# A nanobody against CqsS, mutation by mutation

The surface this nanobody covers is a patch of helices and an adjoining loop, where hydrophobic side chains lie beside acidic ones. It belongs to the CAI-1 autoinducer sensor kinase/phosphatase CqsS from Bacteroidota, and the sequence here may be a single domain of that protein.

Target: MENKRILIFDDDRHVLEIFTIVLEDMGHIVEQCQTSHDVLEKVERFQPDLILMDNWIPDIGGVAATQILKSNPQYRDIPVILVSANSDIEDLAATAKADGFLSKPFDLDSLEGIVNETFQDKIK

Starting nanobody: EVKLVESGGGLVQPGGSLRLSCAASGFIAKIIKMAWYRQTPGKQRDLVADITLGGITNYGDSVKGRFTISRDNTKNTVYLQMNSLKPEDTAVYYCTALYLLSPDSFYGEYSWGQGTQVTVSS

In silico complex, binder last:
Amino acid sequence: MENKRILIFDDDRHVLEIFTIVLEDMGHIVEQCQTSHDVLEKVERFQPDLILMDNWIPDIGGVAATQILKSNPQYRDIPVILVSANSDIEDLAATAKADGFLSKPFDLDSLEGIVNETFQDKIK
Amino acid sequence: EVKLVESGGGLVQPGGSLRLSCAASGFIAKIIKMAWYRQTPGKQRDLVADITLGGITNYGDSVKGRFTISRDNTKNTVYLQMNSLKPEDTAVYYCTALYLLSPDSFYGEYSWGQGTQVTVSS
Repeated sequence: MENKRILIFDDDRHVLEIFTIVLEDMGHIVEQCQTSHDVLEKVERFQPDLILMDNWIPDIGGVAATQILKSNPQYRDIPVILVSANSDIEDLAATAKADGFLSKPFDLDSLEGIVNETFQDKIK
Repeated sequence: EVKLVESGGGLVQPGGSLRLSCAASGFIAKIIKMAWYRQTPGKQRDLVADITLGGITNYGDSVKGRFTISRDNTKNTVYLQMNSLKPEDTAVYYCTALYLLSPDSFYGEYSWGQGTQVTVSS
């Protein structure tokens, strides 16, 4: 079982509950964030190995929050997966310089798959 | 969509044991978490225990060490083994399940059973 730290930015409590249950069942440590204006503070406090960033997260939004992380040498290497129902999610992820994306709707196997793939690619 | 039926309640003396069962039916979508809550007359419902699909458990402080939740995923059934029962455990025990609305949805909903009475008389 892999014991990684995952930070989730989403303001929908039902989505957060499901994400947390699934990722904790995989053996990870999960923390939830419902706002994006303080993204650097939350990342520094939690020290994540992976960030799941909802595009519609309140305040500055997921694209801008991801851009902030990727422009900061201290945090740019932390993988960020952009999550959205927006049909332009691939273009939004490219604009944000995210490491990947997950288009809503998706099933739990897709969430598990992208998380596992991300950690395998980064662990080397 | 998911129907929950509790069983196993009854009258027991202090220090005794009971095992509650809750079977989910009428639905073949994924059940992410199952739980037991209890309610005493005039009080809010309190979490007793929950268990995730992956088997991670959580317990209310007043029952930790005395109650054990377990789950049979092949039967969509959750159990609550209640040992060292006390008069303050007297309540209606409700089963709940958190399930996905469809296989492609990442949005869940709770379903609740009708409850089963547990009475611990001194």

All structures and binding effects described here are computed predictions rather than measurements. Each design is compared with its parent, the best design so far. Mutations are always in the binder, and numbering runs sequentially along each chain, without an antibody scheme.

## Asp104→Ser

Q: Asp104 in CDR3 grazes target Pro105, Phe106 and Asp107. How does Asp104→Ser change predicted affinity?

A: It probably leaves it unchanged, and the parent stays. Serine still brushes target Pro105 and Phe106, suggesting a peripheral position.

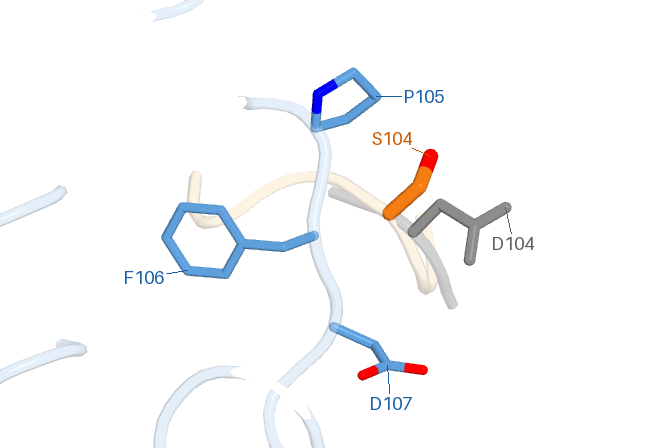
Asp104→Ser beside target Pro105, Phe106 and Asp107, with the old side chain gray, the new one orange and target residues blue. Dashes in these pictures mark polar contacts in a single prediction; the discussion ignores those that don't recur across predictions.

## Ser105→Glu/Tyr107→Phe

Q: In CDR3, Ser105 lightly touches target Phe106, while Tyr107 skims target Asp12 and His14. Does Ser105→Glu/Tyr107→Phe outperform the parent?

A: No, it is predicted to underperform and is dropped. No reliable pose emerges, so contacts cannot tell us which mutation is responsible.

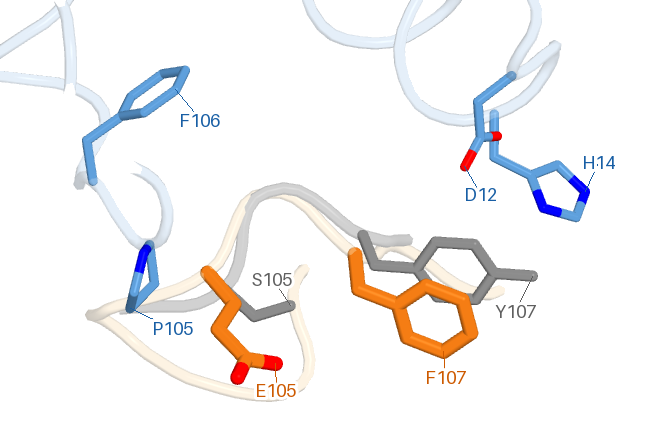
Ser105→Glu/Tyr107→Phe with target Asp12, His14, Pro105 and Phe106.

## Ile32→Leu/Ile56→Leu

Q: Ile32 in CDR1 rests on target Ile18 and Ile21, and Ile56 in CDR2 on target Glu24. How does Ile32→Leu/Ile56→Leu look for binding?

A: Promising: predicted binding improves, and this becomes the parent. The leucines keep the same partners. Moving the side-chain branch outward may ease packing, but neither mutation can be credited alone.

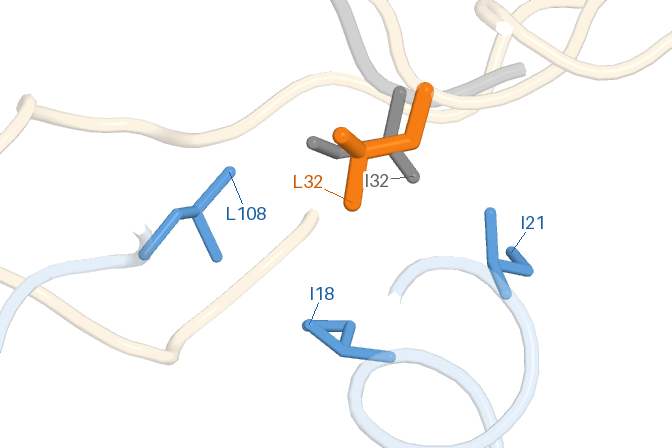
Ile32→Leu with target Ile18, Ile21 and Leu108.

## Thr52→His

Q: Thr52 in CDR2 lies against target Ile21 and hydrogen-bonds to target Asp25. Would Thr52→His bind more weakly than the parent, or more strongly?

A: More weakly, by prediction, so threonine stays. Histidine keeps both interactions and also leans on Asp25, while binder Phe106 loses contact with target Asp107. The larger ring may shift how the binder sits.

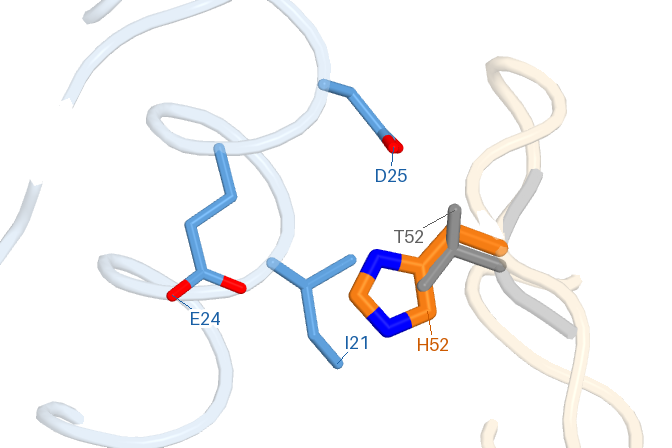
Thr52→His with target Ile21, Glu24 and Asp25.

## Leu98→Ser

Q: Leu98 in CDR3 sits against target Glu17. Does Leu98→Ser weaken or strengthen the association?

A: It greatly weakens the modelled association and is discarded. There is no dependable pose to inspect, but small, polar serine plausibly removes packing that supports the interface or CDR3 itself.

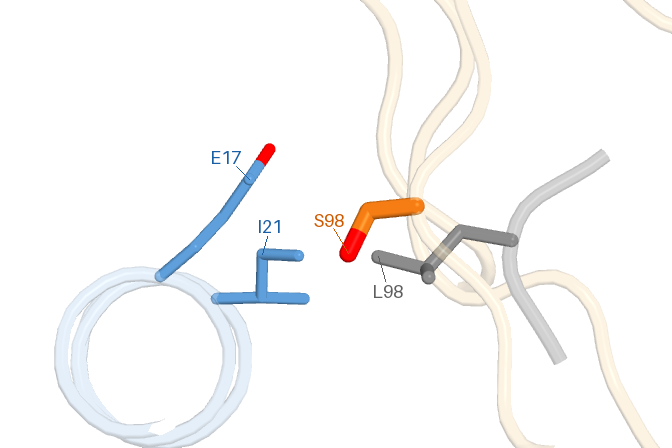
Leu98→Ser with target Glu17 and Ile21.

## Phe106→Leu

Q: The binder's Phe106, in CDR3, nestles among target Ile18, Phe19, Phe106, Asp107, Leu108 and Leu111. Any binding penalty from Phe106→Leu?

A: None; it is a predicted bonus, and is carried forward. Leucine keeps those partners and adds a backbone-to-backbone hydrogen bond with target Phe106, although binder Leu100 loses contact with target Leu108. Leucine may let the backbone settle closer while still filling this largely hydrophobic site.

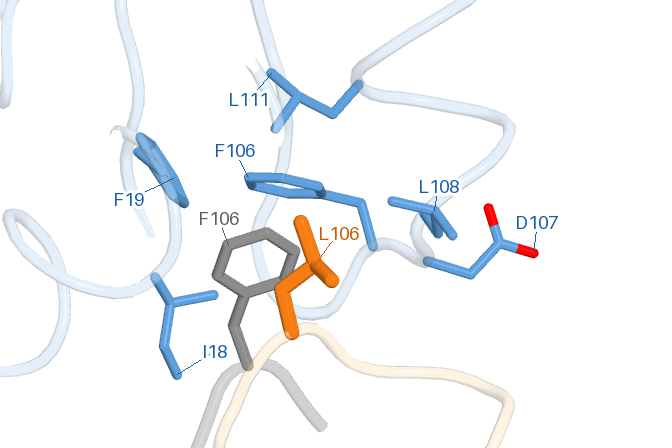
Phe106→Leu with target Ile18, Phe19, Phe106, Asp107, Leu108 and Leu111.

## Leu106→Tyr

Q: Binder Leu106 now holds that hydrophobic site and its backbone bond. How does Leu106→Tyr change predicted affinity?

A: Probably very little, so leucine remains. Tyrosine lacks the backbone bond and meets target Val15, Phe19, Lys104, Phe106 and Leu108, while binder Leu32 and Leu100 gain contact with target Leu108. The new packing may offset the losses, so smaller size alone cannot explain leucine's advantage over phenylalanine.

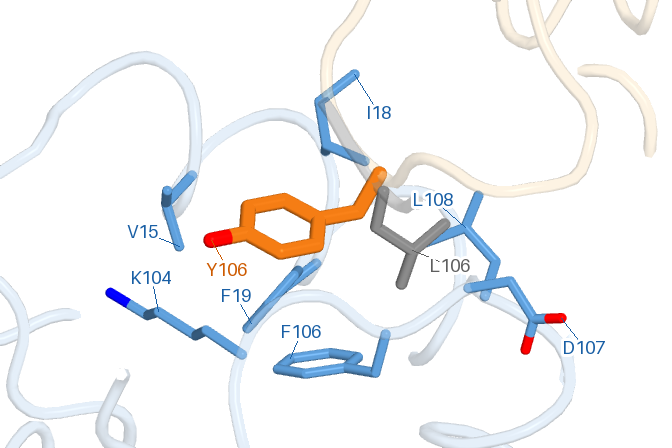
Leu106→Tyr with target Val15, Ile18, Phe19, Lys104, Phe106, Asp107 and Leu108.

## Tyr107→Glu

Q: Tyr107 in CDR3 makes only glancing contact with target His14 and Ile18. Does Tyr107→Glu outperform the parent?

A: Yes, it is predicted to bind better and becomes the parent. Glutamate merely brushes Ile18, so the contacts do not explain the gain.

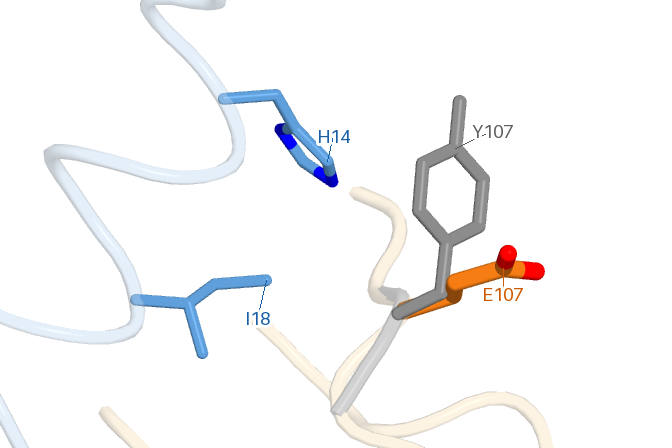
Tyr107→Glu with target His14 and Ile18.

## Gly108→Val

Q: The backbone of Gly108 in CDR3 hydrogen-bonds to target His14. How does Gly108→Val look for binding?

A: Poor: computed binding deteriorates sharply, and glycine stays. Valine reaches target Ile18, but the hydrogen bond disappears. Binder Leu106 also loses its packing against target Phe19, as does binder Tyr110 against target Glu17. Glycine probably permits a loop shape that branched valine disrupts.

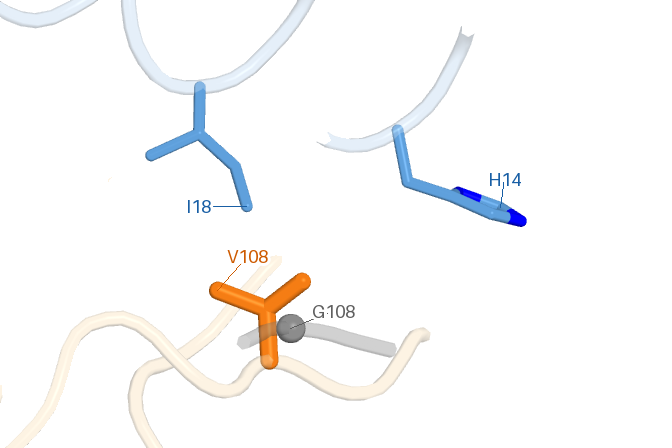
Gly108→Val with target His14 and Ile18.

## Lys30→Arg/Pro103→Ile

Q: Lys30 in CDR1 lies against target Leu108, and Pro103 in CDR3 grazes target Asp107. Would Lys30→Arg/Pro103→Ile bind more weakly or more strongly?

A: More weakly, the prediction suggests, so the parent stands. Arginine finds no lasting partner, and isoleucine still only grazes Asp107. Losing either lysine's packing or proline's rigidity could be the cause.

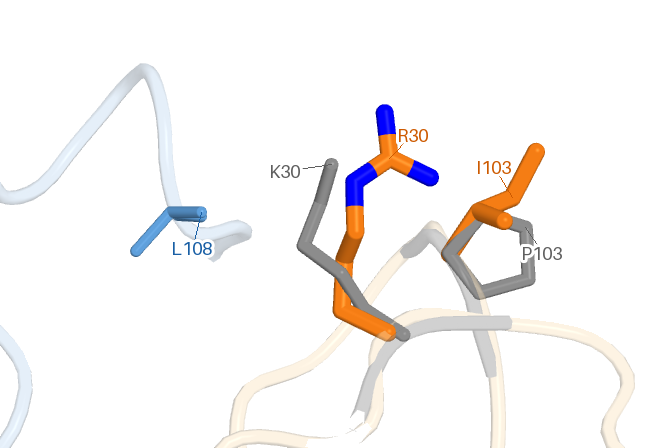
Lys30→Arg/Pro103→Ile with target Leu108.

## Thr52→Trp

Q: Binder Thr52 still touches target Ile21 and hydrogen-bonds to target Asp25. Does Thr52→Trp weaken or strengthen the association?

A: It severely weakens the predicted association and is set aside. No trustworthy pose results, but the outcome, like histidine's, suggests limited room here.

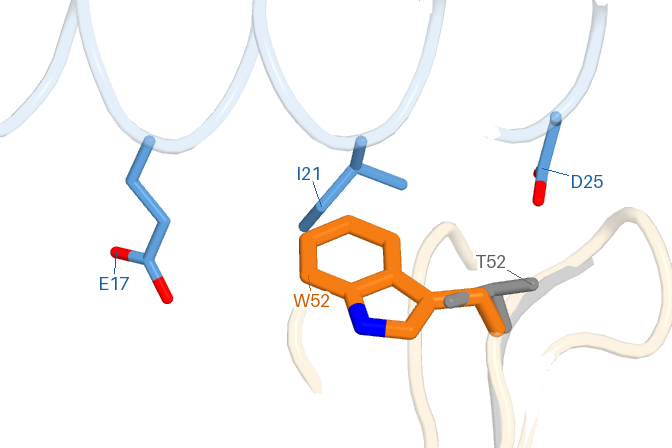
Thr52→Trp, laid onto the parent's pose, with target Glu17, Ile21 and Asp25.

## Leu56→Arg/Ser105→Asn

Q: Leu56 in CDR2 rests on target Glu24, and Ser105 in CDR3 skims target Pro105, Phe106 and Asp107. Any binding penalty from Leu56→Arg/Ser105→Asn?

A: None is predicted, and no bonus either, so the parent stays. Arginine packs and forms salt bridges with target Glu24 and Asp25, while asparagine settles against target Pro105. The cost of stripping water from these charges may cancel their attraction, or the mutations may offset each other.

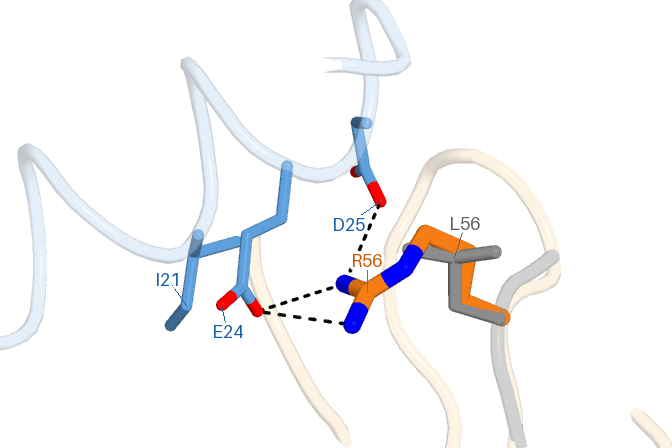
Leu56→Arg with target Ile21, Glu24 and Asp25.

## Leu106→Phe/Glu109→Ser

Q: In CDR3, Leu106 fills the hydrophobic site and bonds to the backbone of target Phe106, while Glu109 just reaches target His14. How does Leu106→Phe/Glu109→Ser change predicted affinity?

A: It probably lowers it greatly, and neither mutation is kept. Phenylalanine retains the hydrophobic partners and adds target Val22, but loses the backbone bond and target Asp107. Binder Leu100 regains target Leu108, and serine makes no stable contact. The drop agrees with the earlier preference for leucine, though removing Glu109 may contribute.

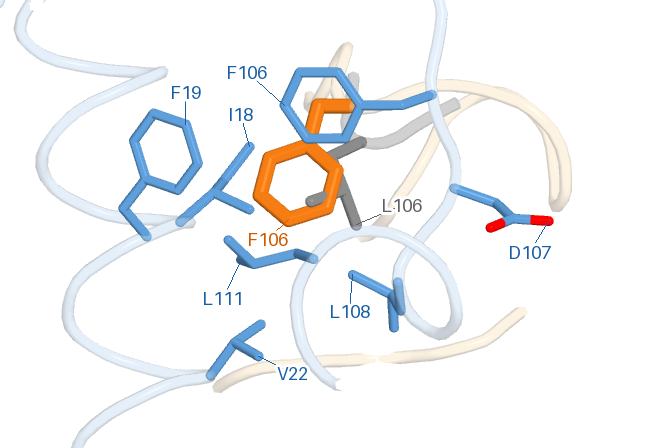
Leu106→Phe with target Ile18, Phe19, Val22, Phe106, Asp107, Leu108 and Leu111.

## Thr52→Lys/Pro103→Asn

Q: Binder Thr52 engages target Ile21 and Asp25, and binder Pro103 brushes target Asp107. Does Thr52→Lys/Pro103→Asn outperform the parent?

A: No, it is expected to underperform badly and is dropped. Lysine keeps Ile21 but, despite its charge, makes no bond to Asp25, and asparagine still only brushes Asp107. Binder Leu53 and Tyr110 gain contacts with target Asp25 and His14 respectively, while binder Lys33 loses target Ile21. Crowding at position 52 is again plausible, though the proline mutation may share the blame.

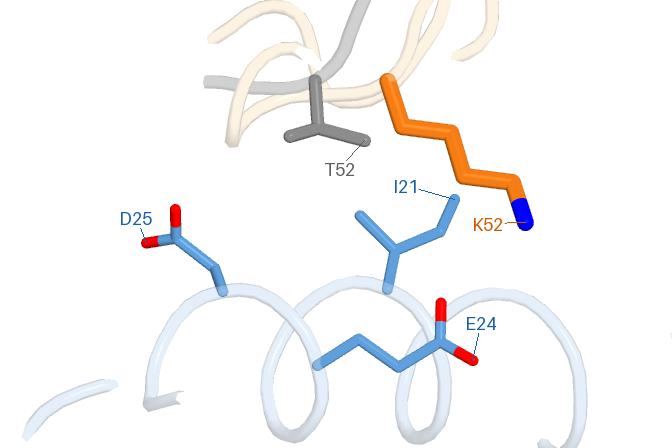
Thr52→Lys with target Ile21, Glu24 and Asp25.

## Leu56→Gln

Q: Leu56 in CDR2 leans on target Glu24. How does Leu56→Gln look for binding?

A: Poor: predicted binding deteriorates, so leucine stays. Glutamine scarcely touches target Glu24 and Asp25, apparently giving up packing without the salt bridges that arginine offers.

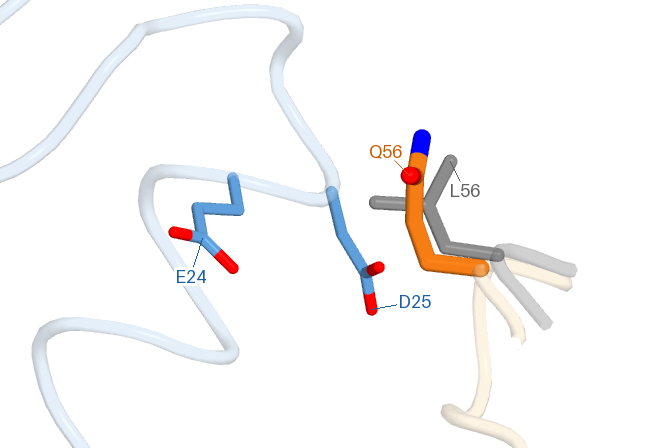
Leu56→Gln with target Glu24 and Asp25.

## What this target wants

The best design carries Ile32→Leu/Ile56→Leu/Phe106→Leu/Tyr107→Glu. It is predicted to bind far better than the start, with moderate confidence in the modelled interface.

Final nanobody: EVKLVESGGGLVQPGGSLRLSCAASGFIAKILKMAWYRQTPGKQRDLVADITLGGLTNYGDSVKGRFTISRDNTKNTVYLQMNSLKPEDTAVYYCTALYLLSPDSLEGEYSWGQGTQVTVSS

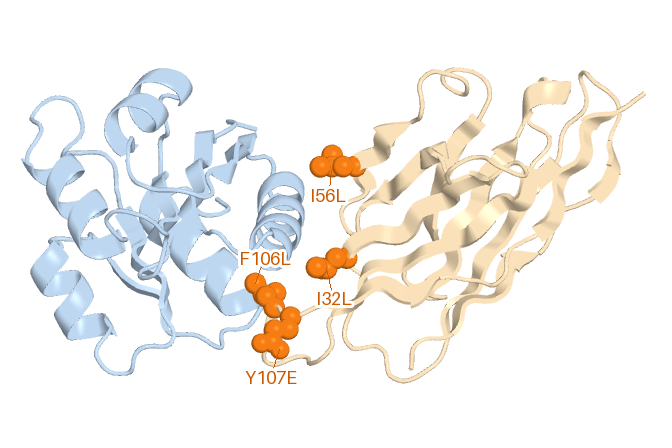
The whole final complex, with the target pale blue, the binder pale orange and side chains that differ from the start as orange spheres.

The predictions favor leucine at binder position 106, filling the site around target Ile18, Phe19 and Leu108. Tyrosine does about as well there, and phenylalanine less well. Elsewhere in CDR3, they favor hydrophobic Leu98, Gly108 with its backbone bond to target His14, and glutamate at 107, for reasons the contacts leave open.

In CDR2, they favor small, hydrogen-bonding Thr52 beside target Asp25, and a side chain at 56, such as leucine, that packs against target Glu24. In CDR1, Lys30 and Leu32 cover target Leu108 and Ile18. Binder Lys33 forms a salt bridge and Tyr110 a hydrogen bond with target Glu17, and the backbone of binder Gly54 bonds to target Asp25, though no design tests these three positions.

The predictions argue against bulk at binder position 52, serine at 98, valine at 108 and glutamine at 56. They also give no reason to add positive charge simply because the target is acidic: none of the designs introducing lysine or arginine beats its parent.